A binder for this site on the xylose isomerase-like TIM barrel domain-containing protein from Micromonosporaceae faced a problem of mixed chemistry. Proline, aromatic and aliphatic side chains lay among glutamates and arginines, spread over loops, strands and helices. Covering the nonpolar groups meant approaching charges that are costly to remove from water without a partner.

The target sequence was: MRDDHPIDRLVAKVEGTAPASVANSMRVSSEQLASRRQWVLGPPELFDESDVRDARSLGLALSIYTARPPWGEGLDRTIDRAHLSEVRELLGEICRISSEHHVSLVVDFAGESIGTVEQGRMNESLEIGLIGEWERVLDERDE

The starting minibinder, with 63 residues and two helices, was: SDDEFFRFLVRRMMREIREFLEEIEEDGDGEDAEELLEELLRVLAVYLEFLLRFLIRMLEHNQ

This is the structural model for those sequences.
């Protein structure tokens, strides 16, 4: 196996058809997130796409390095903690959008569904699973 | 809930296994295959540790 750290994407996509007000809010949010900090692999990017027969595909995507094996091992710990902080900031903003616009979002990581944001709240898979386990592993390695 | 994250870990592990096996097929000479297999086993051991820890927590949490 190569020892490179792949770059994977965390994608938060609005469920169903989103009105233009949500798309505008997400554009503003992407710009605000970009200015709020330095992002290791660039800030979250807005996607707003449609195909011939489907509703608009709208969301934000963030690129991060993924350690192999999962979380912390082999990746510089400062970089890995920066990515955890980036994900917290992105999901916090996703929760705000969900609450303000009454929309739900599906969150994928590396092309696999990992959780949802509904009514301004992350589900347990995101909060305890993704974020909680990531933080736990980093904290154990810093001991 | 918690089983969604468990399913994510399983799907990710399966994709990693697939990628390792594809890499072994591409190298094709047997000598590199032993190194790749050893690396695969190390990755699997880490994934299995995560899965077991999380499964135990799910069982304890679900009362």
């Amino acid at each position: 196996m190569r020892d490179d750290h792949p770059i994977d994407r965390l994608v938060a996509k609005v469920e169903g058809t989103a009105p233009a007000s949500v798309a505008n809010s997400m554009r503003v949010s992407s710009e605000q997130l970009a200015s709020r900090r330095q992002w290791v692999l660039g800030p979250p990017e807005l996607f707003d796409e449609s195909d011939v027969r489907d509703a608009r595909s709208l969301g934000l995507a963030l690129s991060i390095y993924t350690a192999r094996p999962p979380w912390g091992e082999g990746l510089d710990r400062t970089i890995d903690r920066a990515h955890l902080s980036e994900v917290r900031e992105l999901l916090g903003e996703i929760c705000r959008i969900s609450s303000e616009h009454h929309v739900s979002l599906v969150v994928d990581f590396a092309g696999e569904s990992i959780g949802t944001v509904e009514q301004g709240r992350m589900n347990e898979s995101l909060e305890i699973g993704l974020i909680g386990e990531w933080e736990r592993v980093l904290d154990e390695r810093d001991e | 809930s918690d089983d969604e994250f468990f399913r994510f870990l399983v799907r990710r592990m399966m994709r990693e296994i697939r990628e390792f096996l594809e890499e072994i097929e591409e190298d094709g000479d047997g000598e590199d295959a032993e190194e790749l297999l050893e690396e695969l086993l190390r990755v699997l051991a880490v994934y299995l540790e995560f899965l077991l820890r999380f499964l135990i927590r799910m069982l304890e949490h679900n009362q």

All effects on binding were predictions, made by evaluating computer-modelled interfaces, so neither structures nor outcomes were measured. Each design was built on and compared with the best one so far, called the reference, which at first was the starting sequence.

Arg12→Val + Glu16→Met, both in the first helix, was predicted to be deleterious. In the reference, these residues formed salt bridges with target Asp8 and Arg68, respectively. Nonpolar replacements could make neither, a possible cause of the decline, although the design could not be placed reliably on the target and its contacts remained unknown.

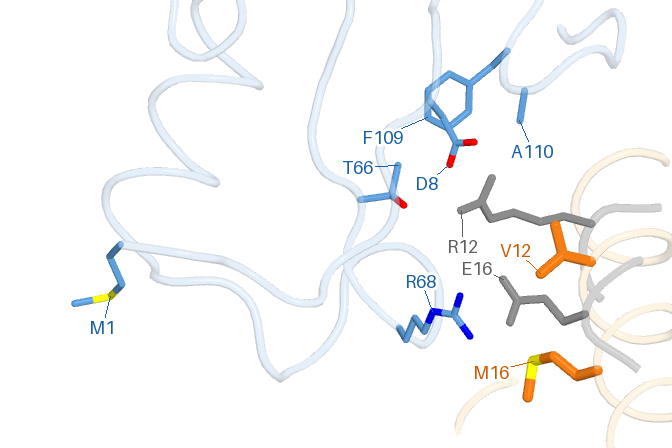
Arg12→Val + Glu16→Met near target Asp8 and Arg68, with old side chains in gray, new ones in orange and target residues in blue. Only one of the repeated predictions is pictured each time, with dashes for its possible hydrogen bonds; the text counts only contacts that most of the models share.

Phe8→Val + Tyr47→Met, one substitution in each helix, was predicted to be damaging. Binder Phe8 had rested against target strand residues Phe109, Glu112 and Ile114, and binder Tyr47 against target loop residue Pro70. No dependable complex emerged. Removing two broad rings probably cost nonpolar contact, but their contributions could not be separated.

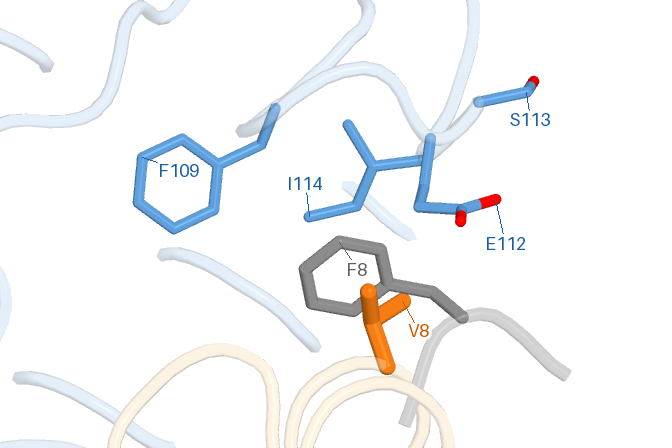
Phe8→Val, laid onto the earlier design's pose, beside target Phe109, Glu112 and Ile114.

For Arg11→Gln + Phe50→Asp, the predicted effect was deleterious. Binder Arg11 had formed a salt bridge with target Glu112, while Phe50, in the binder's second helix, had touched target Trp71 and Val137. The new binding arrangement was uncertain. Glutamine lacked the charge for the bridge, and aspartate may have been poorly suited to nonpolar neighbours and nearby target Glu133.

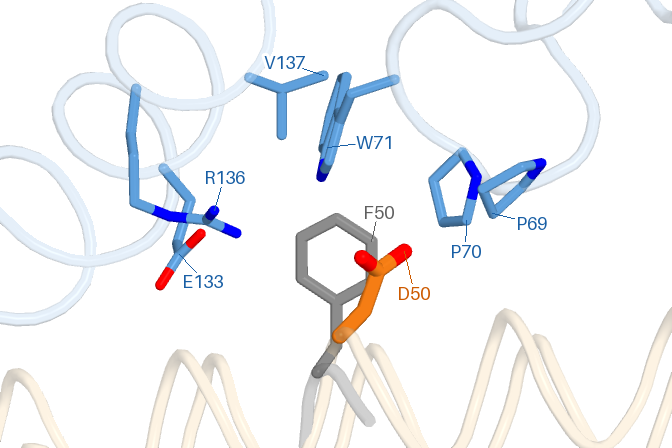
Phe50→Asp among target Trp71, Glu133, Arg136 and Val137.

Glu4→Asp + Glu39→Ser was predicted to be neutral and was not retained. Early in the first helix, aspartate kept contact with target Ile114 but lost glutamate's hydrogen bond to target Asn123. In the second helix, serine gave up contact with target Met1. New backbone hydrogen bonds from binder Ser1 to target Asn123 and Ser125 may have compensated.

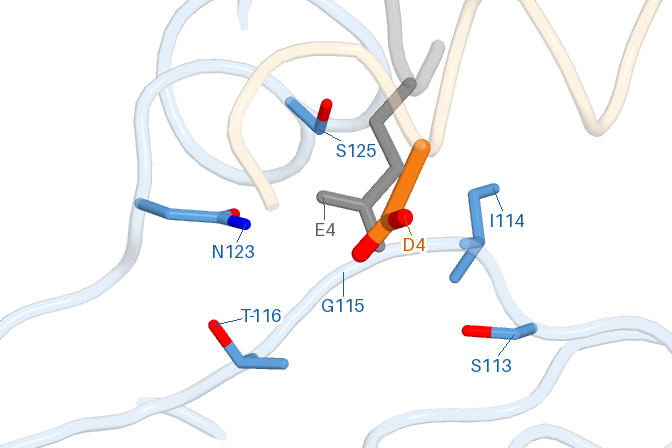
Glu4→Asp beside target Ile114, Gly115, Asn123 and Ser125.

The design carrying Phe8→Ile + Glu19→Gln was predicted to be damaging to binding, and its position on the target was unresolved. Binder Glu19 had only grazed target Arg68, so suspicion fell mainly on position 8. Like valine, isoleucine is hydrophobic but branched, and perhaps could not cover the target strands as a flat ring did.

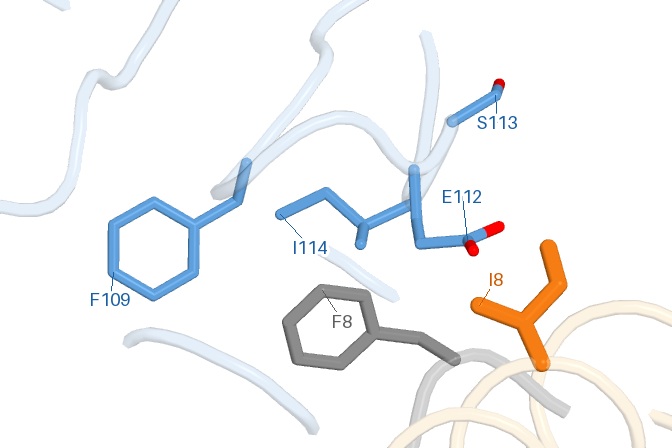
Phe8→Ile with target Phe109, Glu112 and Ile114.

Phe8→Trp + Val43→Trp was predicted to be strongly beneficial, and this design became the reference. Binder Trp8 preserved the contacts with target Phe109, Glu112 and Ile114 and added a hydrogen bond to the Phe109 backbone, something an indole NH can donate and a phenyl ring cannot. In the second helix, Val43 had made no consistent contact, whereas Trp43 reached target Arg68 and Pro69. Either tryptophan, or both, could have supplied the gain.

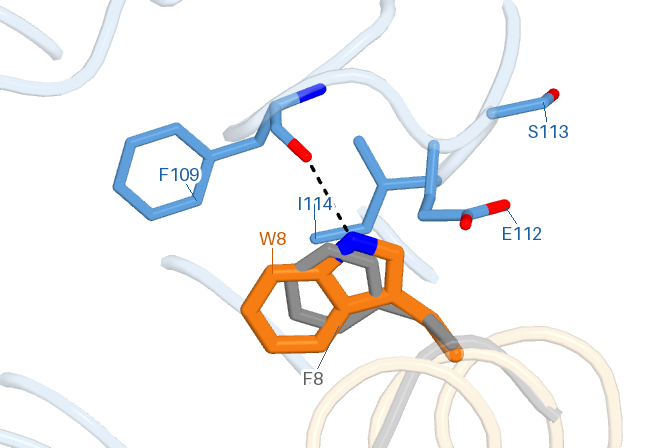
Phe8→Trp with target Phe109, Glu112 and Ile114.

On this background, Glu4→Gln + Arg53→His was predicted to be tolerated, leaving the reference unchanged. Glutamine reproduced glutamate's contacts with target Ile114, Ser125 and Asn123, suggesting that binder position 4 did not need a charge. At position 53 of the second helix, neither residue engaged the target consistently.

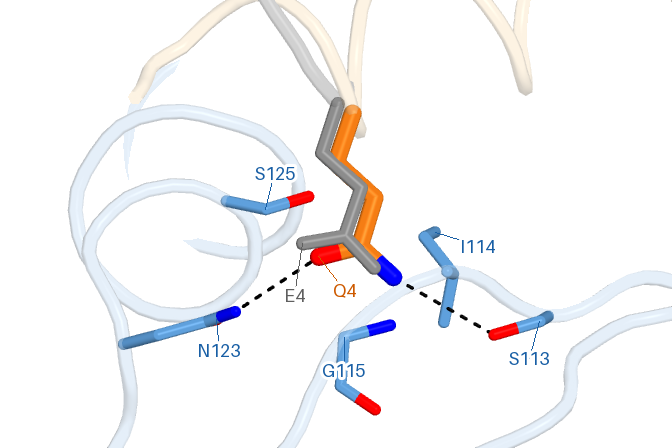
Glu4→Gln near target Ile114, Asn123 and Ser125.

Glu16→Ile + Glu39→Met was predicted to be severely deleterious, and gave no trustworthy model of the complex. The old contacts did not explain so large an effect: in this reference, binder Glu16 had no regular partner, and binder Glu39 only brushed target Met1 and Arg2.

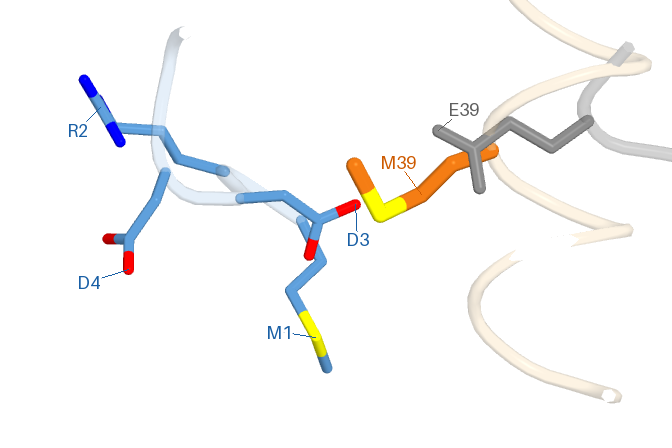
Glu39→Met beside target Met1, Arg2, Asp3 and Asp4.

Phe50→Val + Arg53→His, about a turn apart in the second helix, was predicted to be advantageous, and both substitutions entered the reference. Phenylalanine had touched target Pro70, Trp71, Glu133 and Val137, of which valine kept only Glu133. Histidine, however, now lay against target Glu133 and Arg136 and hydrogen-bonded to both, consistent with a ring that can donate and accept. Because it had made no lasting contact alongside binder Phe50, the smaller valine may have let it settle there.

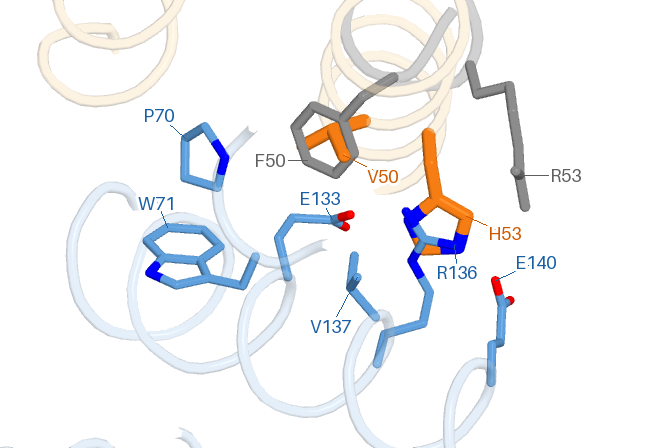
Phe50→Val + Arg53→His among target Pro70, Trp71, Glu133, Arg136 and Val137.

The predicted effect of Leu9→Val + Glu23→Tyr was neutral, and the reference stood. These first-helix substitutions removed a marginal contact with target Pro70 and a salt bridge with target Arg2, respectively. That bridge appeared dispensable, although new hydrogen bonds from binder Asp2 and Glu4 to target Ser125 may have masked a cost.

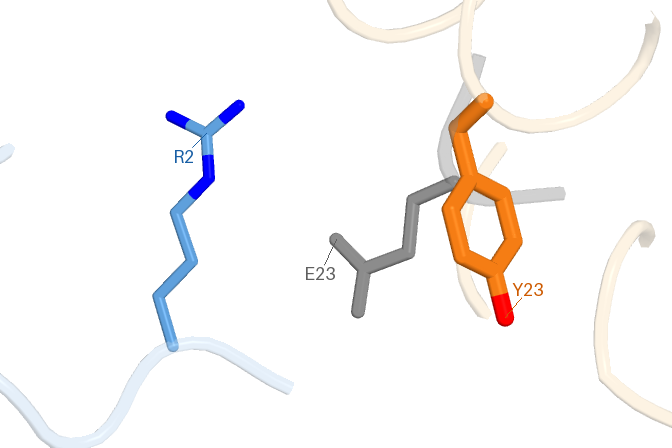
Glu23→Tyr with target Arg2.

Glu4→Gln + Glu16→Val was predicted to be tolerated but was not carried forward. Glutamine kept the hydrogen bond to target Asn123 and added one to target Ser113. Valine lost the salt bridge that binder Glu16 made with target Arg68 in this reference. A nonpolar residue at binder position 16 was therefore not always harmful, which cautioned against blaming that position alone for the earlier declines.

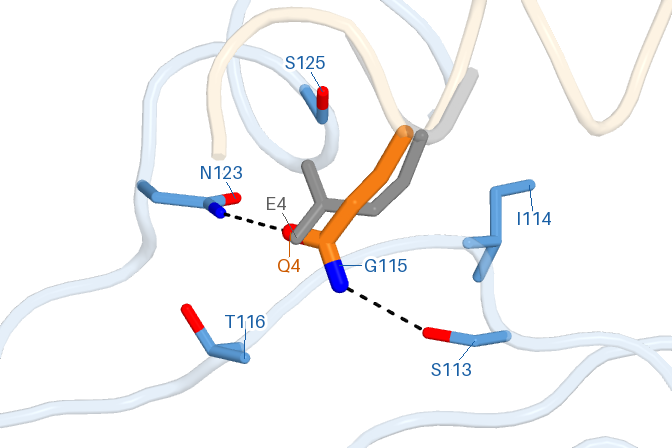
Glu4→Gln beside target Ser113, Ile114, Asn123 and Ser125.

Tyr47→Trp + Val50→Arg was predicted to be deleterious. Tryptophan maintained tyrosine's contacts with target Pro69 and Pro70. Arginine gained a salt bridge to target Glu73 and hydrogen bonds to the target loop backbone, but also approached target Arg136, while binder His53 no longer lay against target Glu133. Charge repulsion and disturbance of the histidine may have outweighed the added bonds, though a cost from tryptophan could not be excluded.

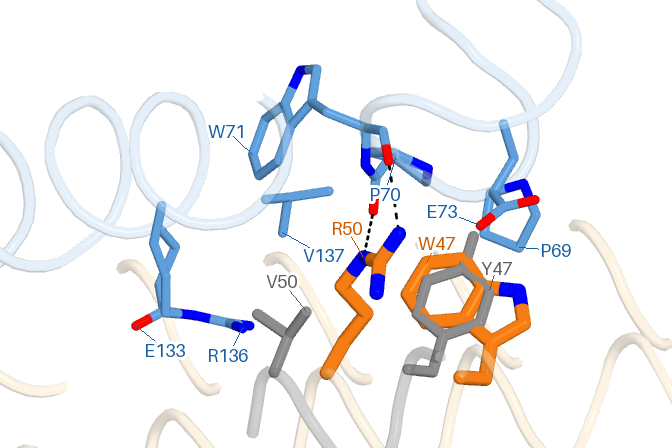
Tyr47→Trp + Val50→Arg among target Pro69, Pro70, Glu73, Glu133 and Arg136.

With Glu23→Gln + Tyr47→Leu, the predicted effect was severely damaging. Glutamine lost the salt bridge to target Arg2, and leucine touched target Pro69 but no longer Pro70. Since losing that bridge had been tolerated before, leucine was the likelier cause. Aromatic faces associate favorably with proline rings, an interaction that a branched aliphatic chain reproduces poorly.

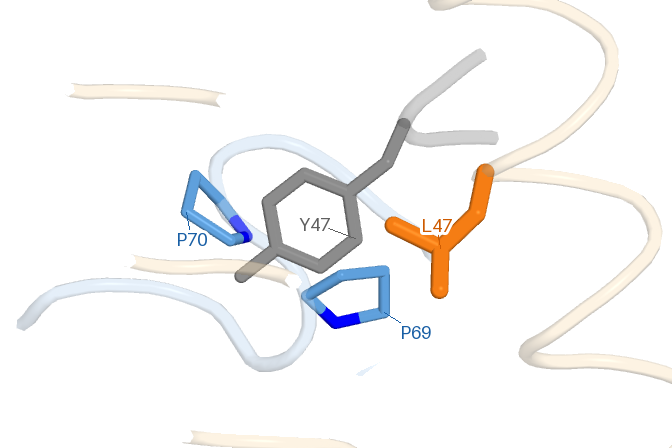
Tyr47→Leu beside target Pro69 and Pro70.

Asp2→Leu + Tyr47→Asn was predicted to be strongly deleterious. In the binder's N-terminal loop, leucine removed a negative charge near target Glu124 and added contact with target Ile128, both seemingly favorable changes. The small, polar asparagine, however, scarcely reached target Pro69 and Pro70. This again suggested a need for a ring at binder position 47, although no design changed it alone.

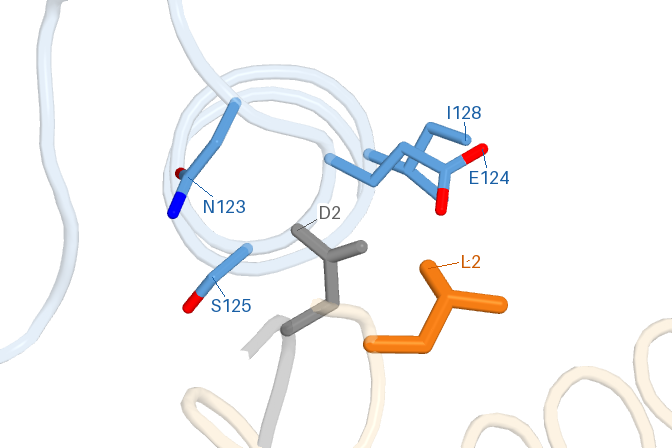
Asp2→Leu near target Asn123, Glu124, Ser125 and Ile128.

Phe20→Val + Phe54→Met was predicted to be damaging. In the first helix, valine lost only a glancing contact with target Arg2. In the second, Phe54 had covered target helix residues Ile128, Gly129 and Glu133, whereas methionine kept only Glu133, and nearby binder Met58 lost contacts too. Glycine leaves a shallow hollow on a helix, which the flat ring probably filled better.

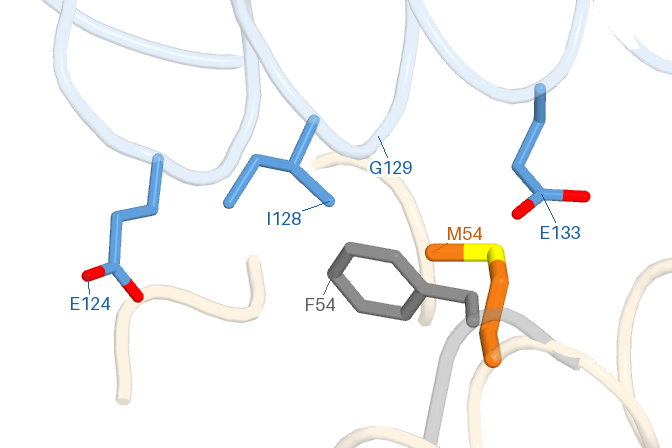
Phe54→Met with target Glu124, Ile128, Gly129 and Glu133.

A neutral effect was predicted for Ser1→Tyr + Val46→Phe, and neither substitution was kept. In the second helix, phenylalanine extended valine's contact with target Pro69 to Pro70, Gly72 and Val137. At the binder's N-terminus, tyrosine lost serine's backbone hydrogen bond to target Asn123. The changes may have cancelled, or each may have mattered little.

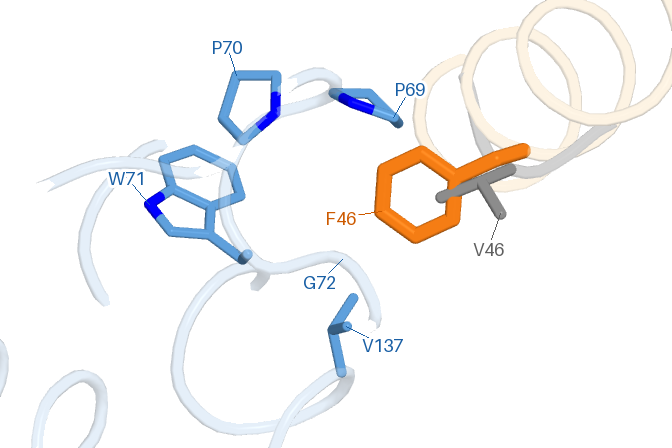
Val46→Phe among target Pro69, Pro70, Gly72 and Val137.

Phe5→Ile + Glu39→Asp was predicted to be highly deleterious, with no reliable bound arrangement. Phe5, in the first helix, had nestled among target Trp71, Ile114, Ser125, Gly129, Leu130 and Glu133, where loop, strand and helix met. Isoleucine probably could not fill that space. Shortening binder Glu39 might also have broken its salt bridge to target Arg2, although serine had been tolerated there in an earlier background.

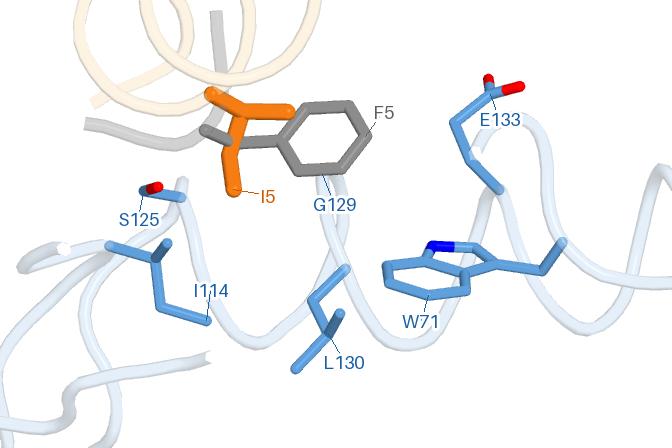
Phe5→Ile among target Trp71, Ile114, Ser125, Gly129, Leu130 and Glu133.

Glu4→Gly + Phe20→Ile was predicted to be beneficial, and the design became the reference. Glycine gave up glutamate's side-chain contacts, including the hydrogen bond to target Asn123, and bonded through its backbone to target Ser125. Binder Asp2 now hydrogen-bonded to both of those residues. Isoleucine, like phenylalanine before it, only skimmed target Arg2. Removing a side chain may have let the binder's N-terminus fit more closely, but a contribution from isoleucine remained possible.

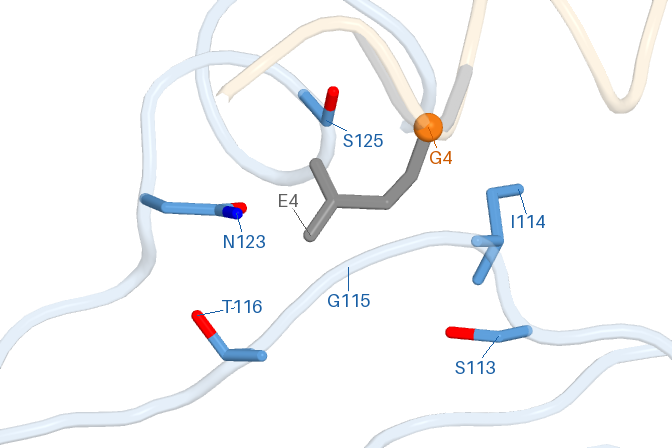
Glu4→Gly beside target Ile114, Gly115, Asn123 and Ser125.

This design ranked highest in the series and was predicted to be far better than the start. It carried Glu4→Gly + Phe8→Trp + Phe20→Ile + Val43→Trp + Phe50→Val + Arg53→His.

Its sequence was: SDDGFFRWLVRRMMREIREILEEIEEDGDGEDAEELLEELLRWLAVYLEVLLHFLIRMLEHNQ

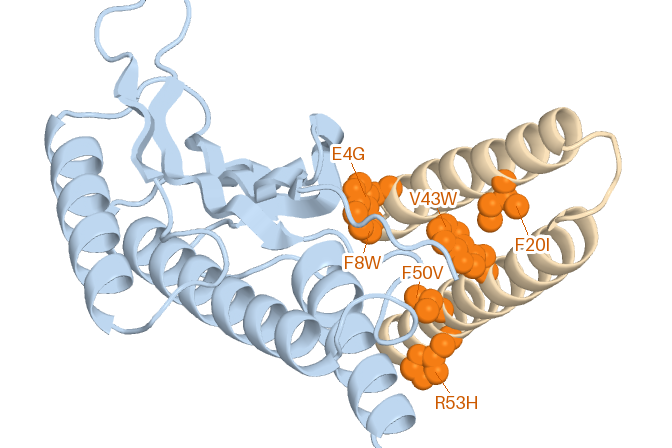
The whole final complex, with the target in pale blue, the binder in pale orange and side chains that differ from the start as orange spheres.

Overall, the predictions favored a binder that met this target with aromatic side chains, although paired substitutions made each assignment an inference. In the first helix, Phe5 filled the junction around target Trp71 and Leu130, while Trp8 covered the strands and bonded to their backbone. In the second, Trp43 and Tyr47 lay along the target's proline-containing loop, and Phe54 covered target Gly129. Around these rings, the preferred binder combined a compact Val50 with a hydrogen-bonding His53, and had Gly4, introduced with Ile20, near a polar Asp2 that engaged target Asn123 and Ser125.

The predictions disfavored replacing the rings at binder positions 5, 8, 47 and 54 with the nonaromatic residues tried, placing a charge at position 50, and making position 16 nonpolar together with 12 or 39. Individual salt bridges from binder positions 16 and 23 appeared more negotiable, provided the aromatic contacts stayed in place.